# Designing a nanobody against a PqqD family protein

The target is a PqqD family protein from Granulicella arctica.

Target sequence: MTPDSTITIPKYVLSESLNDETVVLDMSSGMYFGLSPVASRFWKLLSEGLTREKIQSILLNEFDVEPTVLAADLDALLAQLEAKKLIQQPSN

Starting nanobody, numbered sequentially rather than by an antibody scheme: QVQLVESGGGLVQPGGRLRLSCAASGFTFGLYVTQWYRQSPGTERELVAAINYRTDRRDYGDSVKGRFTISRDNAKTTVYLEMNSLKPEDTATYYCSAYGIINRYWGRGTQVTVSS

This is the structural model for those sequences.
Amino acid sequence: MTPDSTITIPKYVLSESLNDETVVLDMSSGMYFGLSPVASRFWKLLSEGLTREKIQSILLNEFDVEPTVLAADLDALLAQLEAKKLIQQPSN
Amino acid sequence: QVQLVESGGGLVQPGGRLRLSCAASGFTFGLYVTQWYRQSPGTERELVAAINYRTDRRDYGDSVKGRFTISRDNAKTTVYLEMNSLKPEDTATYYCSAYGIINRYWGRGTQVTVSS
Repeated sequence: MTPDSTITIPKYVLSESLNDETVVLDMSSGMYFGLSPVASRFWKLLSEGLTREKIQSILLNEFDVEPTVLAADLDALLAQLEAKKLIQQPSN
Repeated sequence: QVQLVESGGGLVQPGGRLRLSCAASGFTFGLYVTQWYRQSPGTERELVAAINYRTDRRDYGDSVKGRFTISRDNAKTTVYLEMNSLKPEDTATYYCSAYGIINRYWGRGTQVTVSS
């Protein structure tokens, strides 16, 4: 099986759970960012090394959302996280 | 802009009933979970009930099980909390909360007072 594209969390990014939400801290800038419960679940699974495809499958099972809606929501979330340098997508 | 508006609060006698409504508007992406919280003066907010739209799973706090029912309308924009057998300890401000992928939102709250 060929490896899927893997999204990674930079070493300078730390996170802490607060109830069902997550606070993410960028140590290089000192900025912090709060994640909704759905984004927190995504973040946790991402930090465990799961691919976007696997995470999306899990979230569809856990939340009441249409697959195309979730896919678009994840695209928007990933764009925001990447713009804030909280994740890195595969290079090239 | 996303808004949650609660209504249906009021003064009621012990043993009475009320139906709270939470109307949602302004979402550009779907709701995943809607919840009711309550807070009495001097306490932390407490989860009362939650509904997961995809699984139709409903969860309740221990103190309200069997007395409260969470539901949603077929248009999927309003969530209800039917409160039966109300007790003085149910007196609180009740807040609607909802989230999708990006953010969590809160309503301004509606007061429920159970007093003889």

All structures and binding outcomes here are computed predictions, not measurements.

Design 1. Does N52V gain or lose affinity for the target? Result: It loses predicted affinity against the starting nanobody, our first baseline. The mutation swaps a polar amide in CDR2 for a small hydrophobic side chain. Neither version settles into a reliable position on the target, so there are no contacts to explain the loss. N52 stays.

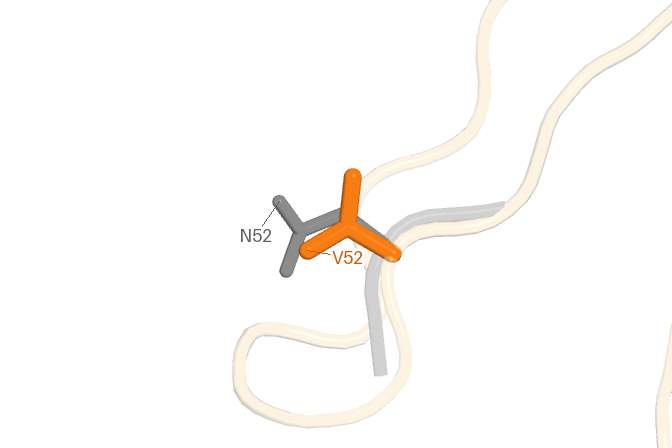
N52V, with the old binder laid onto the new pose, the old side chain gray and the new one orange; target residues are blue in these close-ups, but none is near enough to draw here. Each close-up shows one of several predicted models, with close polar atoms joined by dashes; only those that persist from model to model count as bonds in the text.

Design 2. Consider I102A. Does it raise, lower or preserve binding? Result: It lowers predicted binding. Alanine removes most of a branched hydrophobic side chain in CDR3. The placement on the target is uncertain both before and after, so we cannot point to a lost contact. The baseline stands.

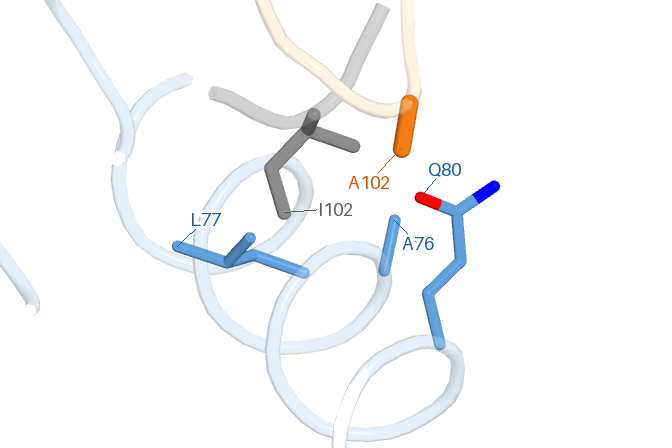
I102A near target A76, L77 and Q80, with the old binder laid onto the new pose.

Design 3. Which way does affinity move with G30T? Result: Downward, by prediction. Threonine allows fewer backbone shapes than glycine and adds bulk to CDR1, but with no dependable pose for either version, the cause remains open. G30 stays.

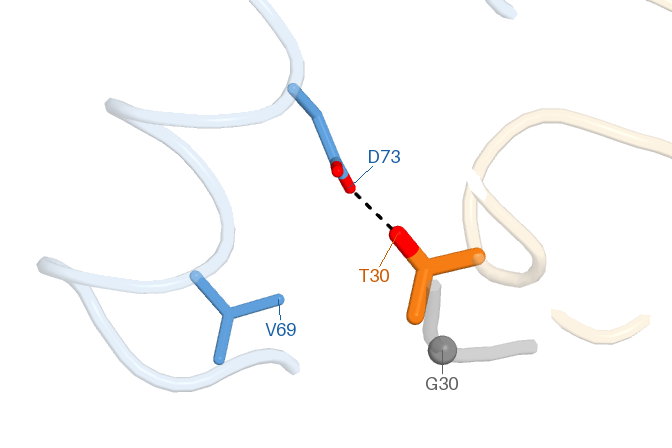
G30T with target V69 and D73.

Design 4. Is binding worse or better with G100N+I102A? Result: Better, as modelled. With these two CDR3 mutations, a credible pose appears. Binder N100 makes a backbone hydrogen bond to target S36, a loop residue just before a helix, and binder A102 grazes the same serine. Since I102A alone was unfavorable, G100N appears to help, perhaps by restricting the loop's shape, though it may need the alanine to do so. The pair becomes the baseline.

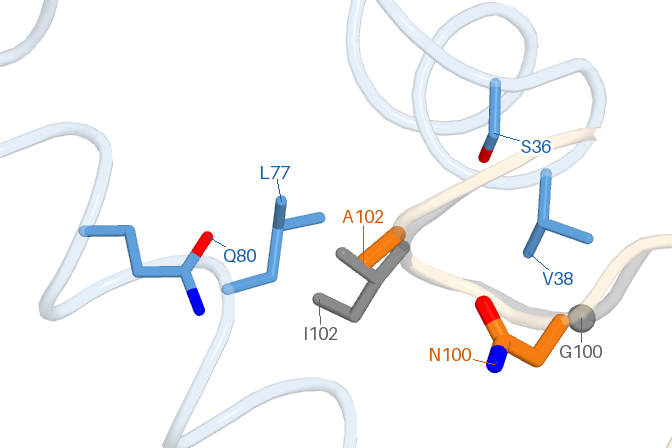
G100N+I102A with target S36, V38, L77 and Q80.

Design 5. Would you keep F29E or drop it? Result: Keep it; predicted binding improves. This CDR1 position makes no lasting contact with the target as either phenylalanine or glutamate. Elsewhere, binder R104 in CDR3 now rests against target E21. The benefit seems indirect, and the contacts do not show how it arises. E29 joins the baseline.

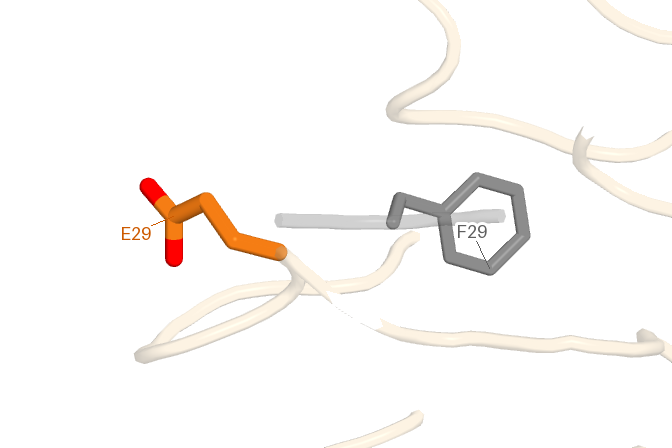
F29E, with the old binder laid onto the new pose and no target residue near enough to draw.

Design 6. Does T55I gain or lose affinity? Result: It loses a great deal of predicted affinity. In the baseline, T55 in CDR2 lies against target D64; with isoleucine, the binder has no reliable pose. A larger side chain without a hydroxyl may be a poor neighbor for that charged aspartate. We keep T55.

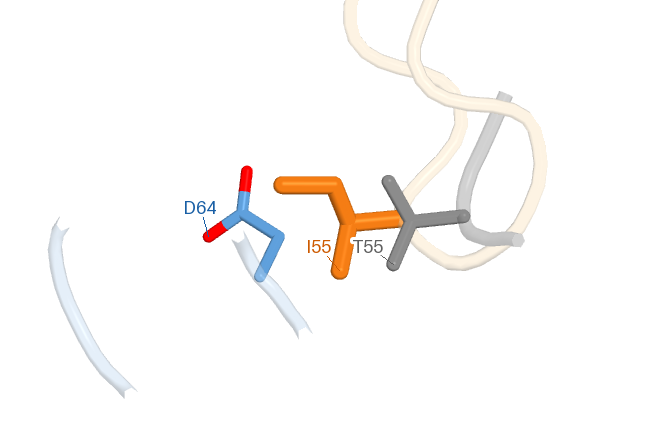
T55I beside target D64, with the variant laid onto the earlier design's pose.

Design 7. Consider R54M+N100Y. Does the pair raise, lower or preserve binding? Result: It lowers predicted binding sharply. Binder R54 in CDR2 had formed a salt bridge with target D73 and leaned on target V65 and V69, while binder N100 had its backbone bond to target S36. Now the whole placement is uncertain. Methionine cannot form a salt bridge, and tyrosine adds considerable bulk to CDR3, so either could be responsible. Neither is carried forward.

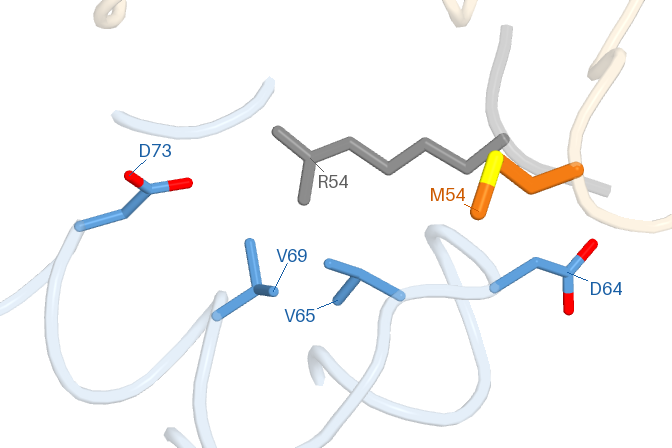
R54M with target D64, V65, V69 and D73, the variant laid onto the earlier design's pose.

Design 8. Which way does affinity move with R54S+T55S? Result: Steeply downward in the prediction. Binder S54 only brushes target D64, giving up the arginine's contacts with target V65, V69 and D73, and binder S55 no longer holds against D64. Also gone are binder R57's salt bridge to target D64, binder A102's backbone bond to target S36 and binder R104's contact with target E21. Shortening both side chains seems to loosen the wider interface, though their effects cannot be separated. The baseline stands.

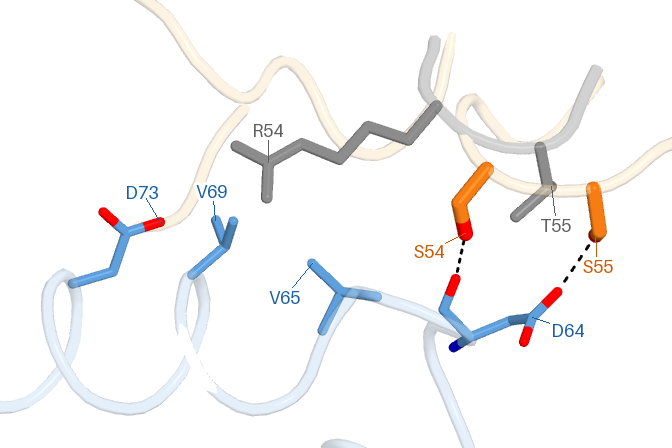
R54S+T55S with target D64, V65, V69 and D73.

Design 9. Is binding worse or better with I101D? Result: Much worse, as modelled. Binder I101 in CDR3 nestles against target V38, D73 and L77, all in helices, while its backbone hydrogen-bonds to target S36 and A39. With aspartate, no convincing pose remains. The likely trouble is a negative charge pushed between hydrophobic side chains and next to the target's own D73. I101 stays.

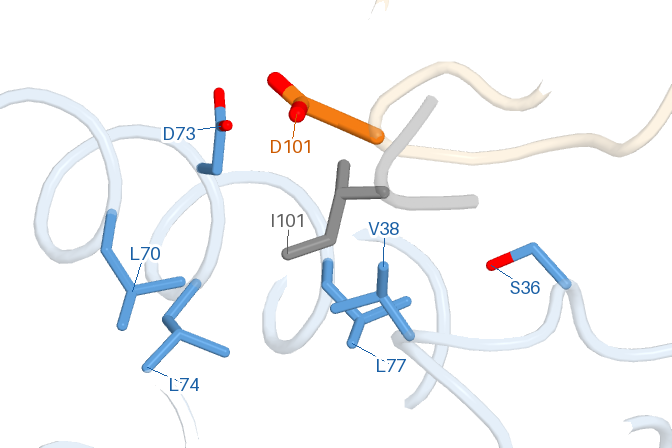
I101D with target S36, V38, L70, D73, L74 and L77, the variant laid onto the earlier design's pose.

Design 10. Would you keep N103F or drop it? Result: Keep it; predicted binding improves greatly. In CDR3, the asparagine only skimmed target S36. Phenylalanine fits against target F33, L35, Q80, L81, K84 and L86, a largely hydrophobic pocket between a strand, a helix and their adjoining loops. Burying a ring there plausibly drives the gain. The pose shifts too: binder Y99, I101 and A102 pick up target S36, A76 and Q80, respectively, while binder Y32 gives up its packing on target V38 and V65 and its hydrogen bond to D73. This is the new baseline.

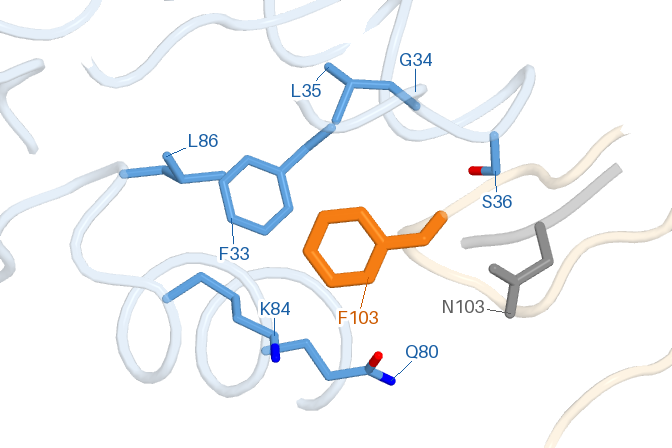
N103F with target F33, G34, L35, S36, Q80, K84 and L86.

Design 11. Does F103R gain or lose affinity? Result: It loses heavily in predicted affinity. Arginine abandons the pocket and makes only glancing contact with target S36. The pose moves, bringing binder Y32 onto target V38, F63 and V65. Binder R54 loses its salt bridge to target D73, and binder Y99 and I101 come off target S36 and A76. Size alone is apparently not enough: a positive charge is a poor match for a greasy site bordered by target K84. F103 stays.

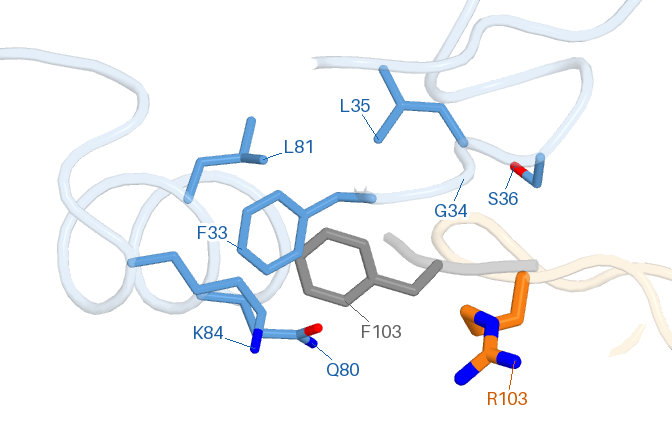
F103R with target F33, G34, L35, S36, Q80, L81 and K84.

Design 12. Consider R104Q. Does it raise, lower or preserve binding? Result: It roughly preserves predicted binding. Both residues make the same backbone-to-backbone hydrogen bond from CDR3 to G34 in a target strand, which may be why the positive charge is dispensable. Binder W106, in the framework, loses its hydrogen bond to target E21 at no evident cost. With nothing gained, the baseline keeps R104.

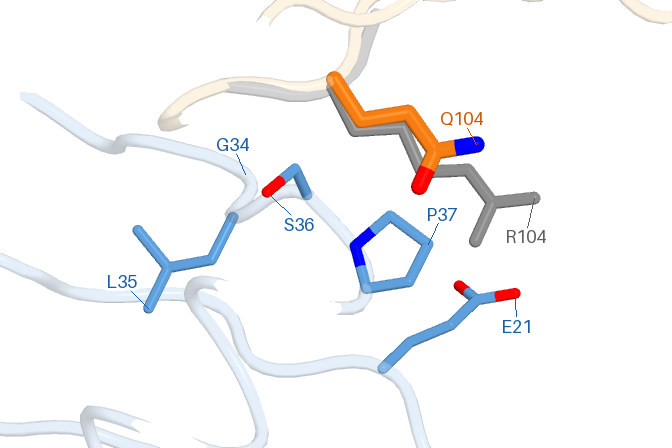
R104Q with target E21, G34, L35, S36 and P37.

Design 13. Which way does affinity move with Y32F? Result: Hardly at all, by prediction. Since the pose shifted with F103, this CDR1 tyrosine has had only a faint contact with target V38, and phenylalanine makes no steady contact. Its hydroxyl seems to have little to do in this arrangement. The baseline is unchanged.

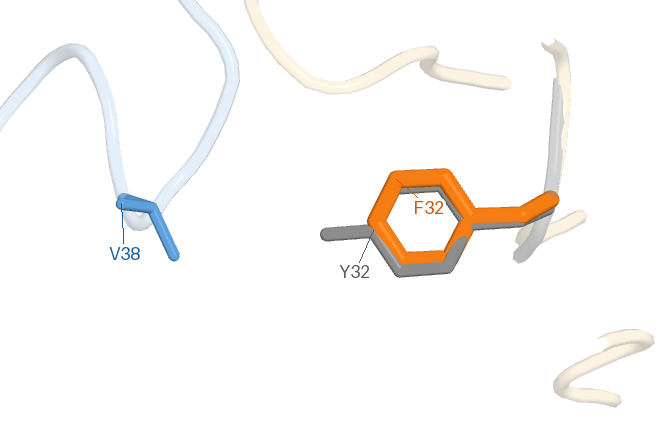
Y32F with target V38.

Design 14. Is binding worse or better with I101V? Result: Neither; predicted binding is about the same. Valine keeps the backbone bond to target S36 and the packing against target D73, A76 and L77. One carbon shorter, it loses target V38, while binder A102 gains contact with target L77. Set beside I101D, this suggests that hydrophobic character matters more here than exact length. We stay with I101.

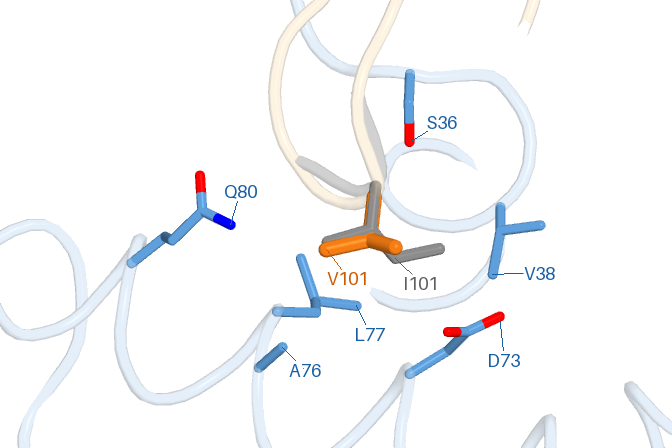
I101V with target S36, V38, D73, A76, L77 and Q80.

Design 15. Would you keep R104F or drop it? Result: Drop it; predicted binding suffers. Phenylalanine retains the backbone bond to target G34 and adds packing against target S36. Binder W106 loses its bond to target E21, but that also happened harmlessly with R104Q, so the contacts do not explain the decline. This position may simply prefer a flexible polar side chain to a hydrophobic ring.

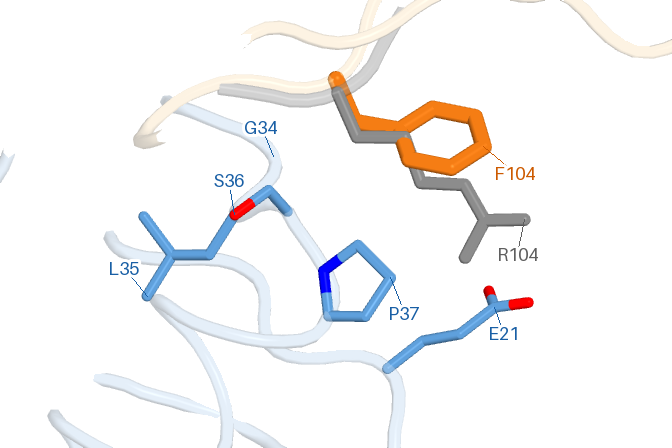
R104F with target E21, G34, L35, S36 and P37.

Design 16. Does F103W gain or lose affinity? Result: Neither; predicted affinity is essentially unchanged. Tryptophan touches the same pocket residues as phenylalanine and adds a hydrogen bond to target Q80. Meanwhile, binder W106 trades its hydrogen bond to target E21 for packing against it. The pocket seems to accept either aromatic ring, and the new bond brings no clear benefit. F103 remains in the baseline.

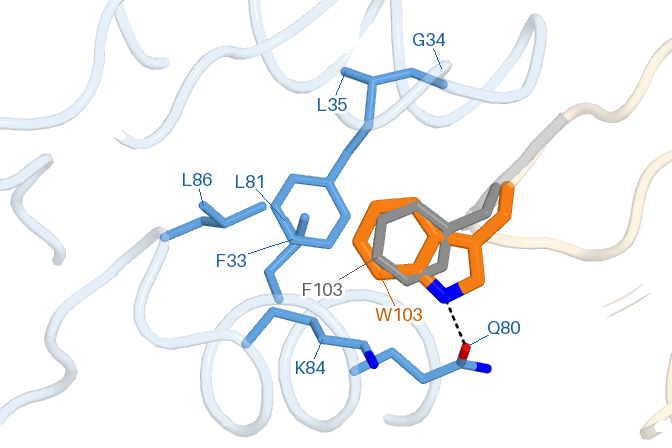
F103W with target F33, G34, L35, Q80, L81, K84 and L86.

Design 17. Consider F103S. Does it raise, lower or preserve binding? Result: It lowers predicted binding drastically. Serine leaves the pocket empty and just grazes target S36, as asparagine did. The pose shifts, and binder Y32 returns to target V38, V65 and D73, while binder Y99, I101 and A102 lose target S36, A76 and Q80, respectively. This near reversal of design 10 suggests that the ring holds the surrounding loop in place. We keep F103.

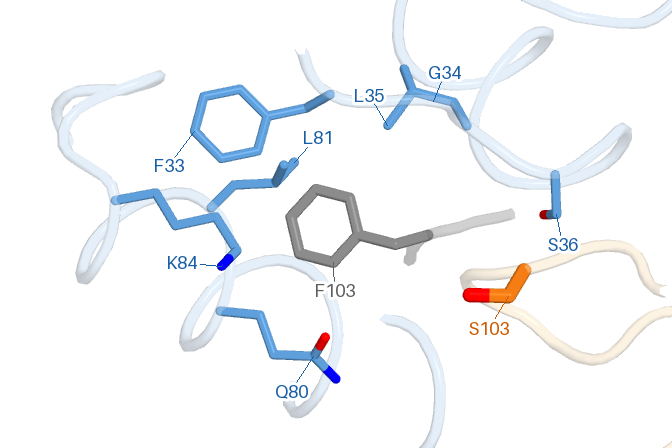
F103S with target F33, G34, L35, S36, Q80, L81 and K84.

Design 18. Which way does affinity move with Y99T+A102V? Result: Far downward in the prediction. Both mutations are in CDR3. Binder T99 still touches target S36 but loses the tyrosine's packing on target P37. Binder V102 keeps its backbone bond to target S36 and extends its packing from target Q80 to L77 and L81. Binder R104 gains a salt bridge to target E21, while binder I101 loses target A76. The added contacts do not rescue the design. Losing the ring against proline could hurt, as could crowding the helix with valine, and the pair cannot tell us which. Neither is kept.

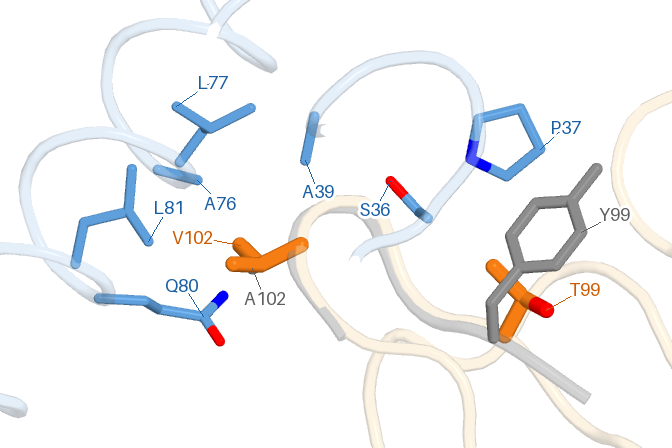
Y99T+A102V with target S36, P37, A39, A76, L77, Q80 and L81.

The best design overall is design 10, which carries F29E+G100N+I102A+N103F. It is predicted to bind far better than the starting nanobody, with a confidently modelled interface.

Final sequence: QVQLVESGGGLVQPGGRLRLSCAASGFTEGLYVTQWYRQSPGTERELVAAINYRTDRRDYGDSVKGRFTISRDNAKTTVYLEMNSLKPEDTATYYCSAYNIAFRYWGRGTQVTVSS

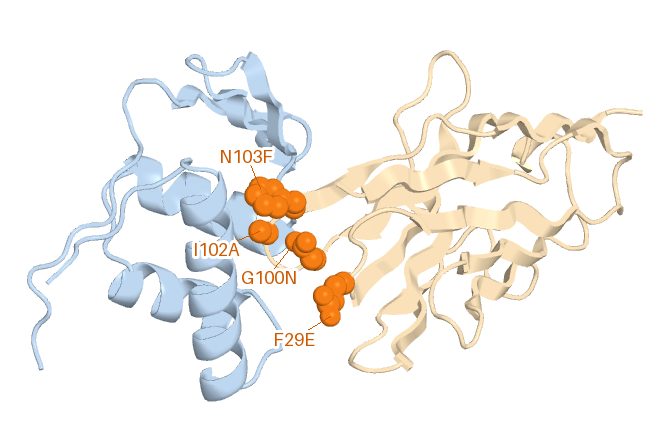
The whole final complex, with the target pale blue, the binder pale orange and the side chains that differ from the start as orange spheres.

So what does this target want? The predictions favor an interface carried by CDR3, with two hydrophobic anchors. Binder position 103 takes an aromatic ring, phenylalanine or tryptophan, in the pocket lined by target F33, L35, Q80, L81, K84 and L86. Binder position 101 takes isoleucine or valine against target D73, A76 and L77. Backbone hydrogen bonds secure the loop, from binder 101 and 102 to target S36 and from binder 104 to target G34.

Around that core, the predictions favor arginine or glutamine at binder 104, and keeping binder Y99 against target S36 and P37, N100 with A102, and R54 paired with target D73. The evidence for those last positions comes largely from paired mutations. Binder E29 appears to help indirectly, while binder Y32's hydroxyl and binder W106's hydrogen bond to target E21 look optional.

On the binder, the predictions argue against small polar or positively charged residues at 103, aspartate at 101, phenylalanine at 104, isoleucine at 55, and shortening 54 and 55 together. Above all, they favor keeping both anchors hydrophobic and in place over collecting extra contacts around them.